The target is coenzyme PQQ synthesis protein D (PqqD) from Actinomycetes.

Target sequence: MPDLARLDPAFPPVRPSRHVRATVTDDGAMLLDLRGRGRWYALPASGARWWRHLAAGATADQAAEAVAAHYRIDPTRVRADIQAMVADLLSRGLLEIVGRKRRRWWPW

Starting minibinder sequence: NELTEEDLKVIRENLENGIAGKGVMGKTPTEGLSEEKMLEFKREFARILRKLRRKLEEAGDDEEKREEAIDEVMEDFAELMRRVRRP

Predicted starting complex, target first:
Amino acid sequence: MPDLARLDPAFPPVRPSRHVRATVTDDGAMLLDLRGRGRWYALPASGARWWRHLAAGATADQAAEAVAAHYRIDPTRVRADIQAMVADLLSRGLLEIVGRKRRRWWPW
Amino acid sequence: NELTEEDLKVIRENLENGIAGKGVMGKTPTEGLSEEKMLEFKREFARILRKLRRKLEEAGDDEEKREEAIDEVMEDFAELMRRVRRP
Repeated sequence: MPDLARLDPAFPPVRPSRHVRATVTDDGAMLLDLRGRGRWYALPASGARWWRHLAAGATADQAAEAVAAHYRIDPTRVRADIQAMVADLLSRGLLEIVGRKRRRWWPW
Repeated sequence: NELTEEDLKVIRENLENGIAGKGVMGKTPTEGLSEEKMLEFKREFARILRKLRRKLEEAGDDEEKREEAIDEVMEDFAELMRRVRRP
């Protein structure tokens, strides 16, 4: 089993919220929050690529690295922008934290 | 019939200045559109949003009808995004 404790990235473990529908194109994404508000949110092309990697099972950090490589952008700058995006998406409920499960304490 | 130009402005700003449109990540899917294409996009976006609101109102609490309406409208938005990128 891979040692995930060594892989704790700069981002929390996140996934797309299940009440979000996304339309992803090469030039961006549109996200719809289905929880009755009907609010729309847009991601630019790089954010859409990040979202696609995340939805396909990549970690947030792996998705950020893929974006930096694809667009040939300084990874440090990409990671800073992605951190801000993740925080914003979390605050809006468009991403959710998978959870930090402590197996010793989880039965609680 | 319930969306105003102010509603469209707010929605457009979410698309253009959306969550991740800042910094080096670039702009929303409508970046670089001419004034004519941007006006066309806003009008089509408004029409699709009015369609969504009407269909959700008609569906009420019927989850299957709500899902159908949302799926149809998401496809409408995808087609709009593809169309505005064409010369």

All structures and changes in binding below are computed predictions, and none is confirmed by experiment.

## Variant 1

What does M25P do in the binder's loop? The variant is predicted to bind better, and the edit is kept. Proline gives up methionine's packing against target D81 and I82 but adds a backbone-to-backbone hydrogen bond with target S46. Its rigid ring may help shape the loop for this pairing.

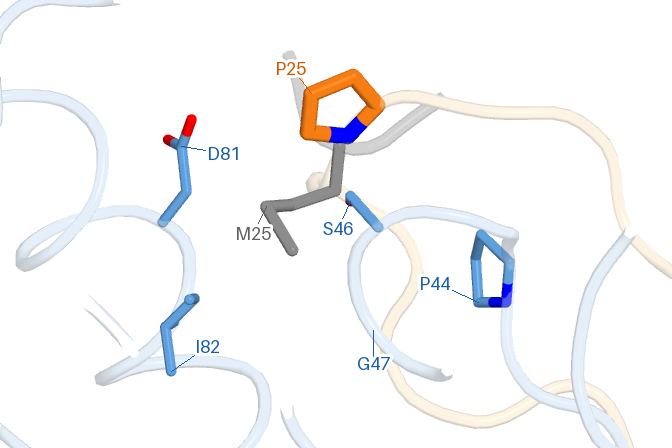
M25P, with the old side chain gray, the new one orange, and target residues including S46, D81 and I82 blue. Here and below, any dashes link polar atoms that lie close in one sampled model; only those that persist from model to model count as bonds in the text.

## Variant 2

How does the loop edit G18V fare? Predicted affinity is far lower than for the best design so far. Glycine's backbone pairs with target A42, whereas the variant cannot be placed reliably. The loop may favor glycine's flexibility here.

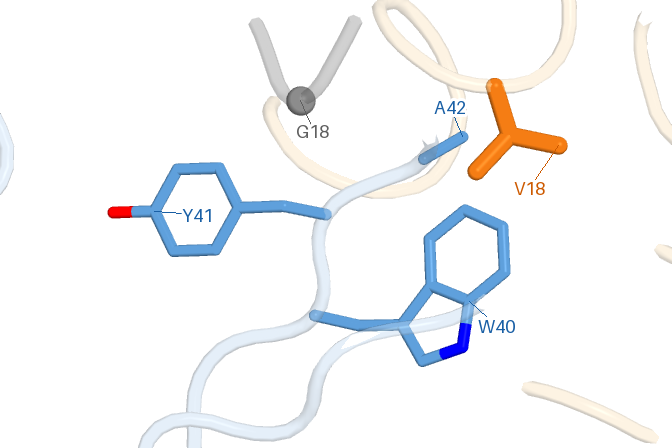
G18V laid onto the earlier pose, near target W40, Y41 and A42.

## Variant 3

What follows from V24S with G26A? The design is less likely to bind, by the model. In the loop, serine loses valine's packing against target P44, D81, I82 and M85, and alanine makes no lasting contact. Lost hydrophobic packing is a plausible cause, though neither edit is tested alone.

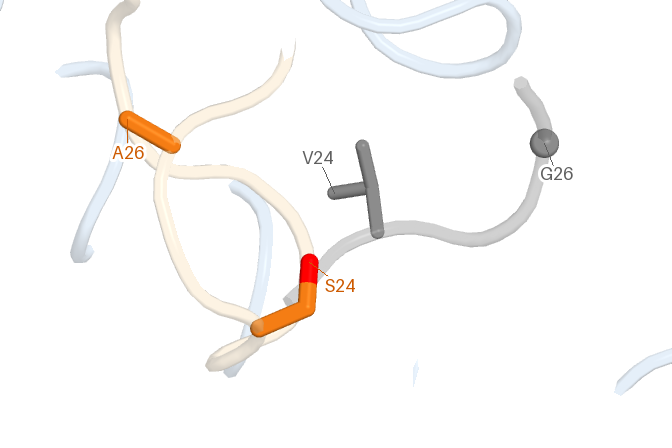
V24S and G26A, with the old binder laid onto the new pose.

## Variant 4

What about E13H in helix 1 with F45R in helix 2? The pair is predicted to bind far worse. Beforehand, glutamate forms a salt bridge with target R37 and phenylalanine rests against target W40. No reliable complex emerges afterward, so either loss could matter.

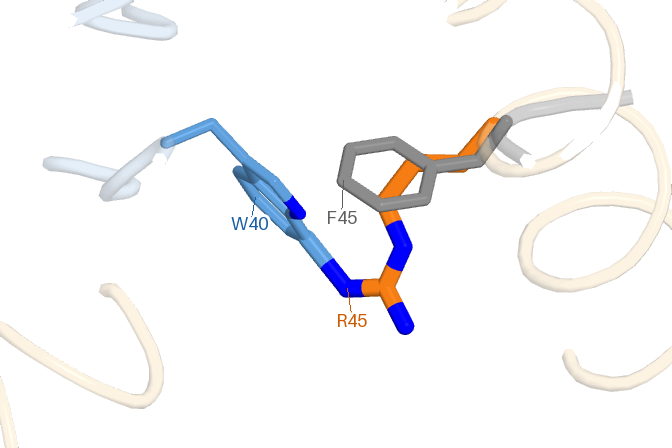
F45R beside target W40.

## Variant 5

How do A20I in the loop and L49H in helix 2 perform? Predicted affinity is much higher, and both edits carry forward. Isoleucine keeps alanine's backbone bond to target A42 and adds packing against target Y41, L43, D88, L89 and R92, apparently filling a partly hydrophobic patch. Histidine hydrogen-bonds to target W40, where leucine has no stable contact. Either edit, or both, may be responsible.

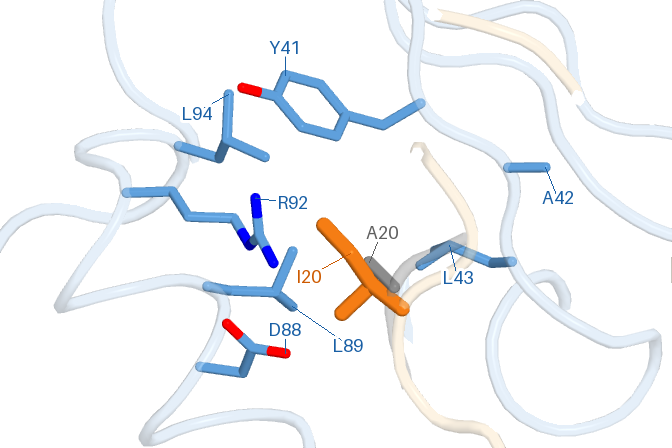
A20I among target Y41, L43, D88, L89 and R92.

## Variant 6

What happens with I20W and T28M in the loop? The variant is predicted to bind worse. Tryptophan leaves isoleucine's patch for target P44 and loses the bond to target A42, perhaps because it is too bulky. Methionine extends threonine's contact with target P44 to A42 and L43, but its own effect is unknown.

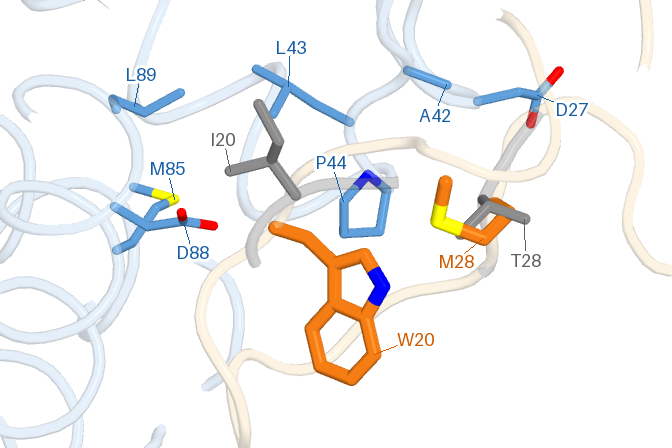
I20W and T28M near target A42, L43 and P44.

## Variant 7

Does F77I in helix 3 matter? By the model, this design is more likely to bind, so it becomes the best design so far. Isoleucine retains phenylalanine's contact with target W40 and adds target M30, which binder F45 now also reaches. The smaller, branched side chain may let this hydrophobic cluster fit more closely.

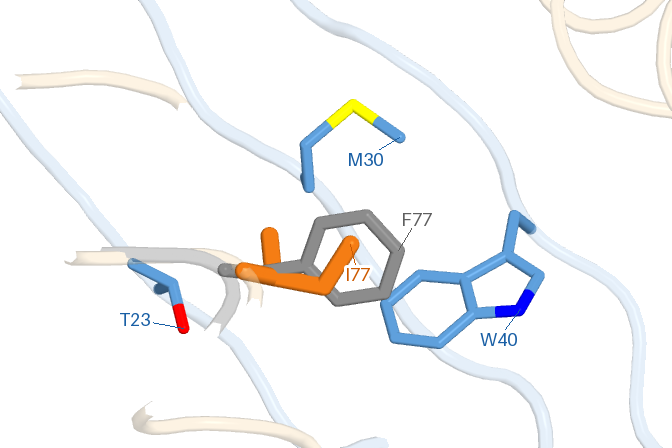
F77I with target T23, M30 and W40.

## Variant 8

What do T28R in the loop and V73M in helix 3 bring? Predicted affinity is far lower. Both positions keep their target partners, P44 and W40 respectively, so their own contacts do not explain the drop. Elsewhere, binder V24, F45 and L52 lose touch with target I82, M30 and L32, respectively.

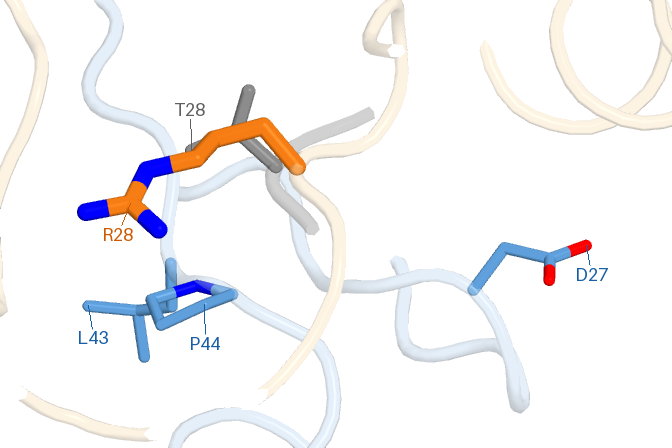
T28R near target D27, L43 and P44.

## Variant 9

How does the loop respond to V24L and T28S? Predicted binding is about the same, and neither edit is kept. Leucine holds valine's contacts with target P44, D81 and I82 and adds M85, while serine only grazes target P44. The effects could be small or could cancel.

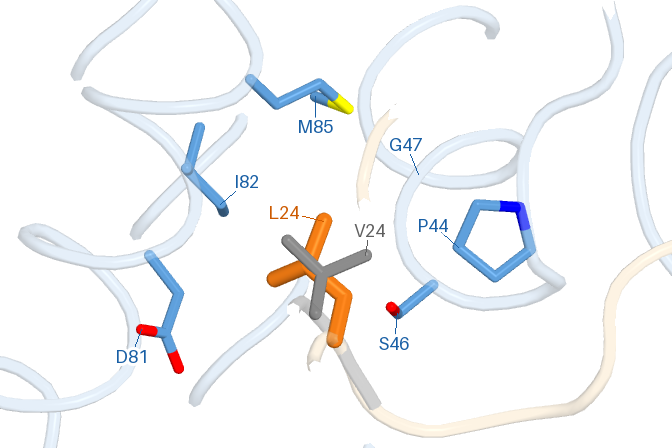
V24L among target P44, D81, I82 and M85.

## Variant 10

What is the effect of R53I in helix 2? Predicted affinity hardly moves, so arginine stays. It packs against target R37 despite their shared positive charge, while isoleucine scarcely reaches that residue. Relief from repulsion may offset the lost packing.

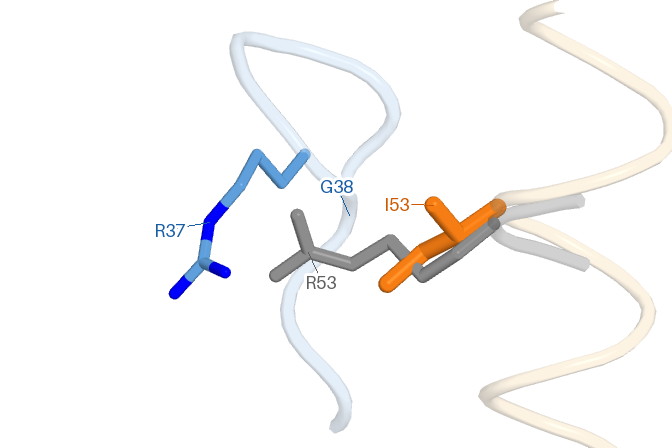
R53I beside target R37 and G38.

## Variant 11

What comes of N14H in helix 1 with N17Q in the loop? The design is about as likely to bind, by the model, and is set aside. Histidine preserves asparagine's hydrogen bond to the backbone of target W40 and adds packing against target R39. Binder position 17 makes only glancing contact either way.

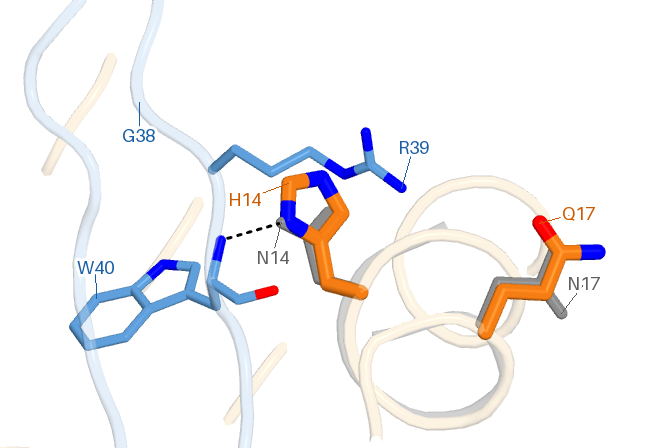
N14H and N17Q near target G38, R39 and W40.

## Variant 12

How does N14R combine with V24E? The variant is predicted to bind worse. Arginine still bonds to the target's backbone but sits near the positive target residues R37 and R39. Glutamate loses valine's packing and lies near the negative target D81. Repulsion at either site could contribute.

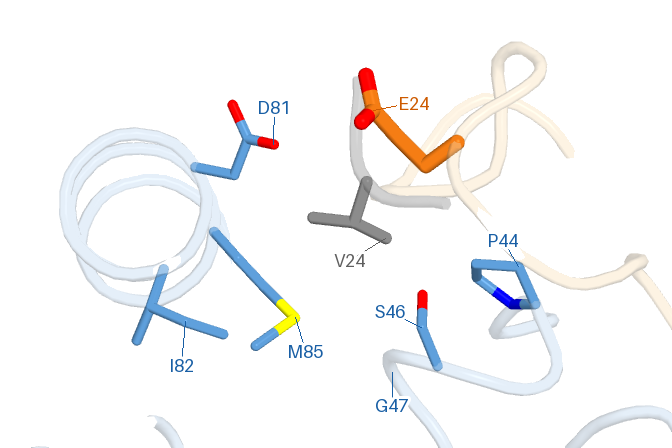
V24E near target P44, D81 and I82.

## Variant 13

What does I70V do in helix 3? Predicted affinity is essentially unchanged, and isoleucine remains. Both side chains lie against target R21 and L34, suggesting that the extra carbon adds little.

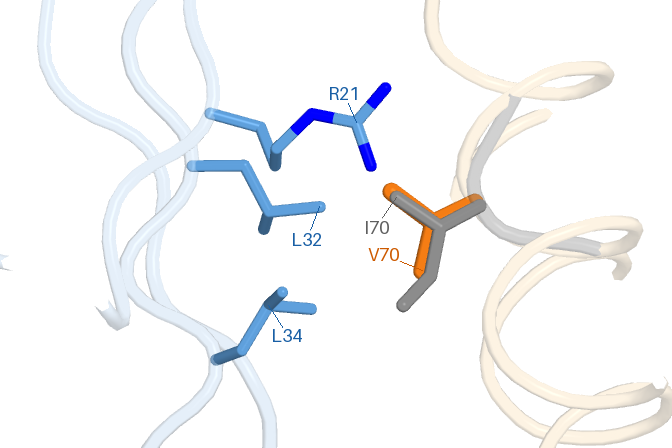
I70V with target R21, L32 and L34.

## Variant 14

Where do F45V and I77K leave the design? It is less likely to bind, by the model. Valine loses phenylalanine's contacts with target M30 and W40, and binder H49 loses its hydrogen bond to that tryptophan. Lysine still touches both target residues, though its charge may suit these nonpolar neighbors poorly.

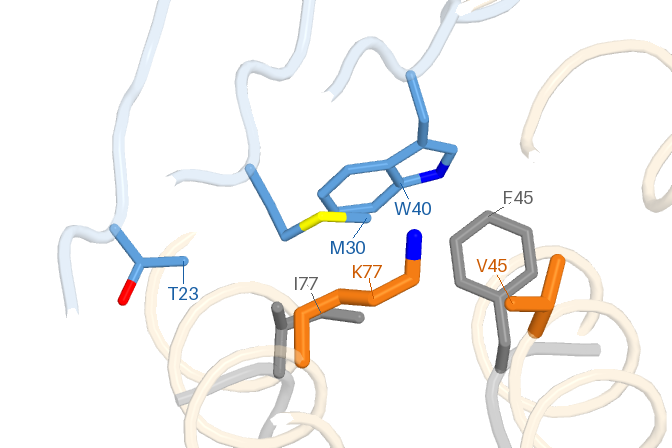
I77K and F45V around target T23, M30 and W40.

## Variant 15

How does L15Y in helix 1 fare? It is predicted to bind about equally well and is not adopted. Leucine merely brushes target M30, while tyrosine packs against it and target A42. Losses elsewhere, including binder P29's contact with target M30, may balance the gain.

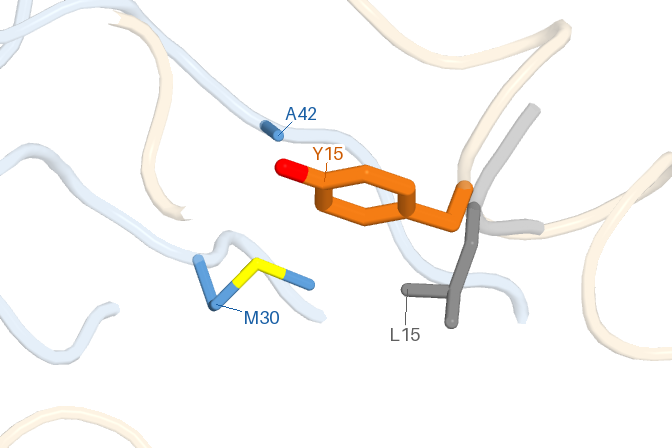
L15Y beside target M30 and A42.

## Variant 16

What does F45V do alone? Predicted affinity is lower. Valine touches target W40 this time but does not reach target M30. With the edit isolated, the likely lesson is that phenylalanine's larger ring helps by spanning both.

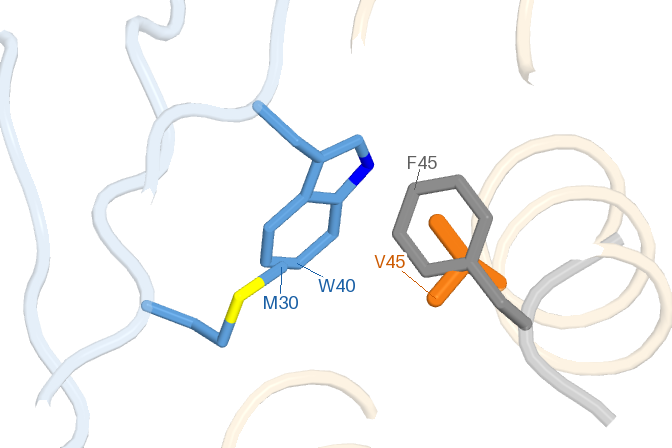
F45V with target M30 and W40.

## Variant 17

Does the loop edit K27R matter? Predicted binding holds level, and lysine stays. Arginine adds a salt bridge with target D27, while both residues pair their backbone with target A45. That bond may matter more than the side chain.

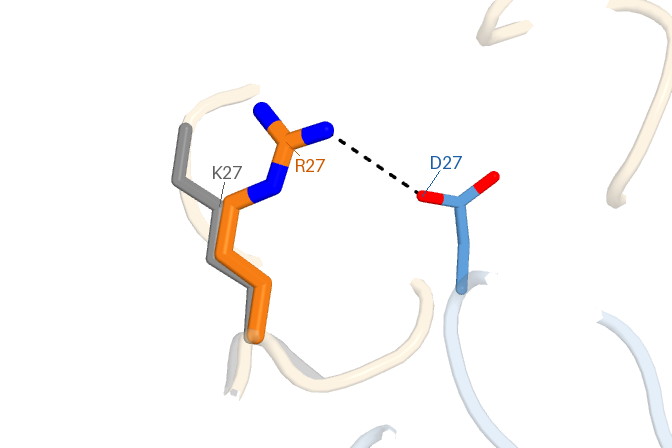
Binder edit K27R beside target D27.

## Variant 18

What results from I20V with K27Q? Predicted affinity is similar, and the edits are not carried forward. Valine touches the same target residues as isoleucine, and glutamine keeps the backbone bond to target A45. A smaller branched side chain seems sufficient at binder position 20.

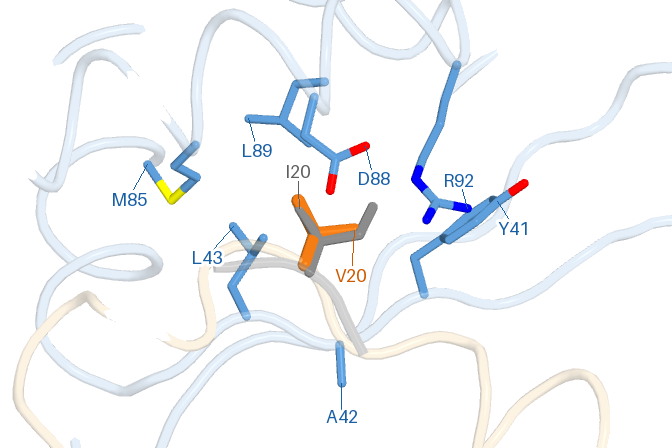
I20V among target Y41, L43, L89 and R92.

## Variant 19

What happens when G18V accompanies E67Y in helix 3? The variant is predicted to bind worse. Here valine keeps the backbone bond to target A42 and touches target Y41, while tyrosine forfeits glutamate's salt bridge with target R21. That loss may contribute, but G18V's earlier result makes it a suspect too.

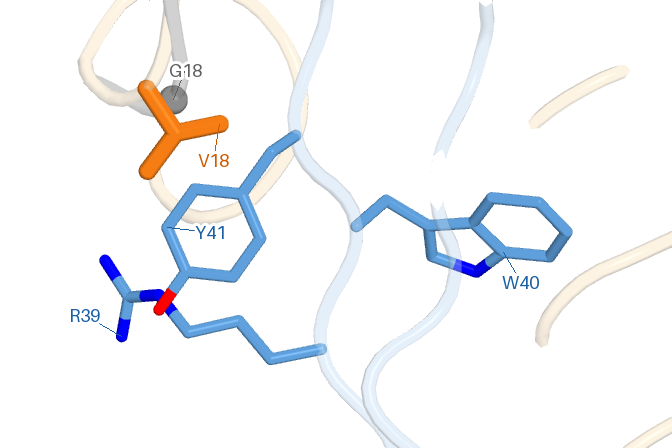
G18V near target R39, W40 and Y41.

## What the predictions favor

The best design overall is variant 7, which carries A20I, M25P, L49H and F77I and is predicted to bind far better than the start.

Final sequence: NELTEEDLKVIRENLENGIIGKGVPGKTPTEGLSEEKMLEFKREFARIHRKLRRKLEEAGDDEEKREEAIDEVMEDIAELMRRVRRP

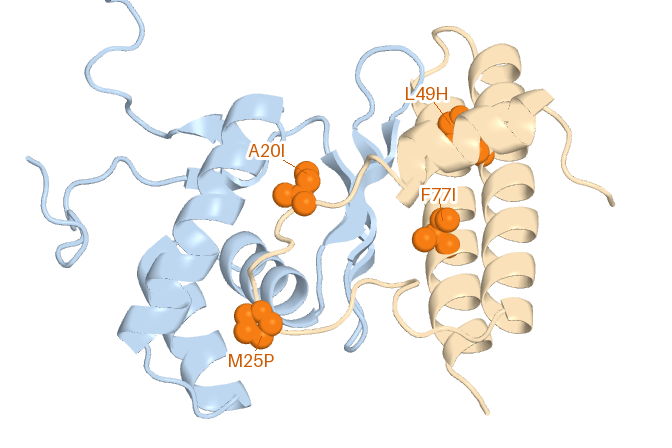
The final complex, with the target pale blue, the binder pale orange and side chains that differ from the start as orange spheres.

The predictions favor a binder loop that pairs its backbone with the target's: binder G18 and I20 with target A42, binder P25 with target S46, and binder K27 with target A45. Glycine is preferred at 18 and proline at 25, while 27 tolerates other long polar side chains. Paired edits point to branched hydrophobic residues at 20 (isoleucine or valine) and 24 (valine or leucine).

On the helices, the model favors a close fit around target M30 and W40, with phenylalanine at binder position 45 and isoleucine at 77. Binder N14 and H49 supply hydrogen bonds to target W40, and binder M74 and M81 extend the packing along the target's strands.

The edits to avoid most clearly are G18V and F45V, each of which lowers predicted affinity alone. Evidence from pairs also cautions against tryptophan at binder position 20, serine or glutamate at 24, and positive charge at 14, 28, 45 or 77. An extra contact or salt bridge does not necessarily raise predicted affinity.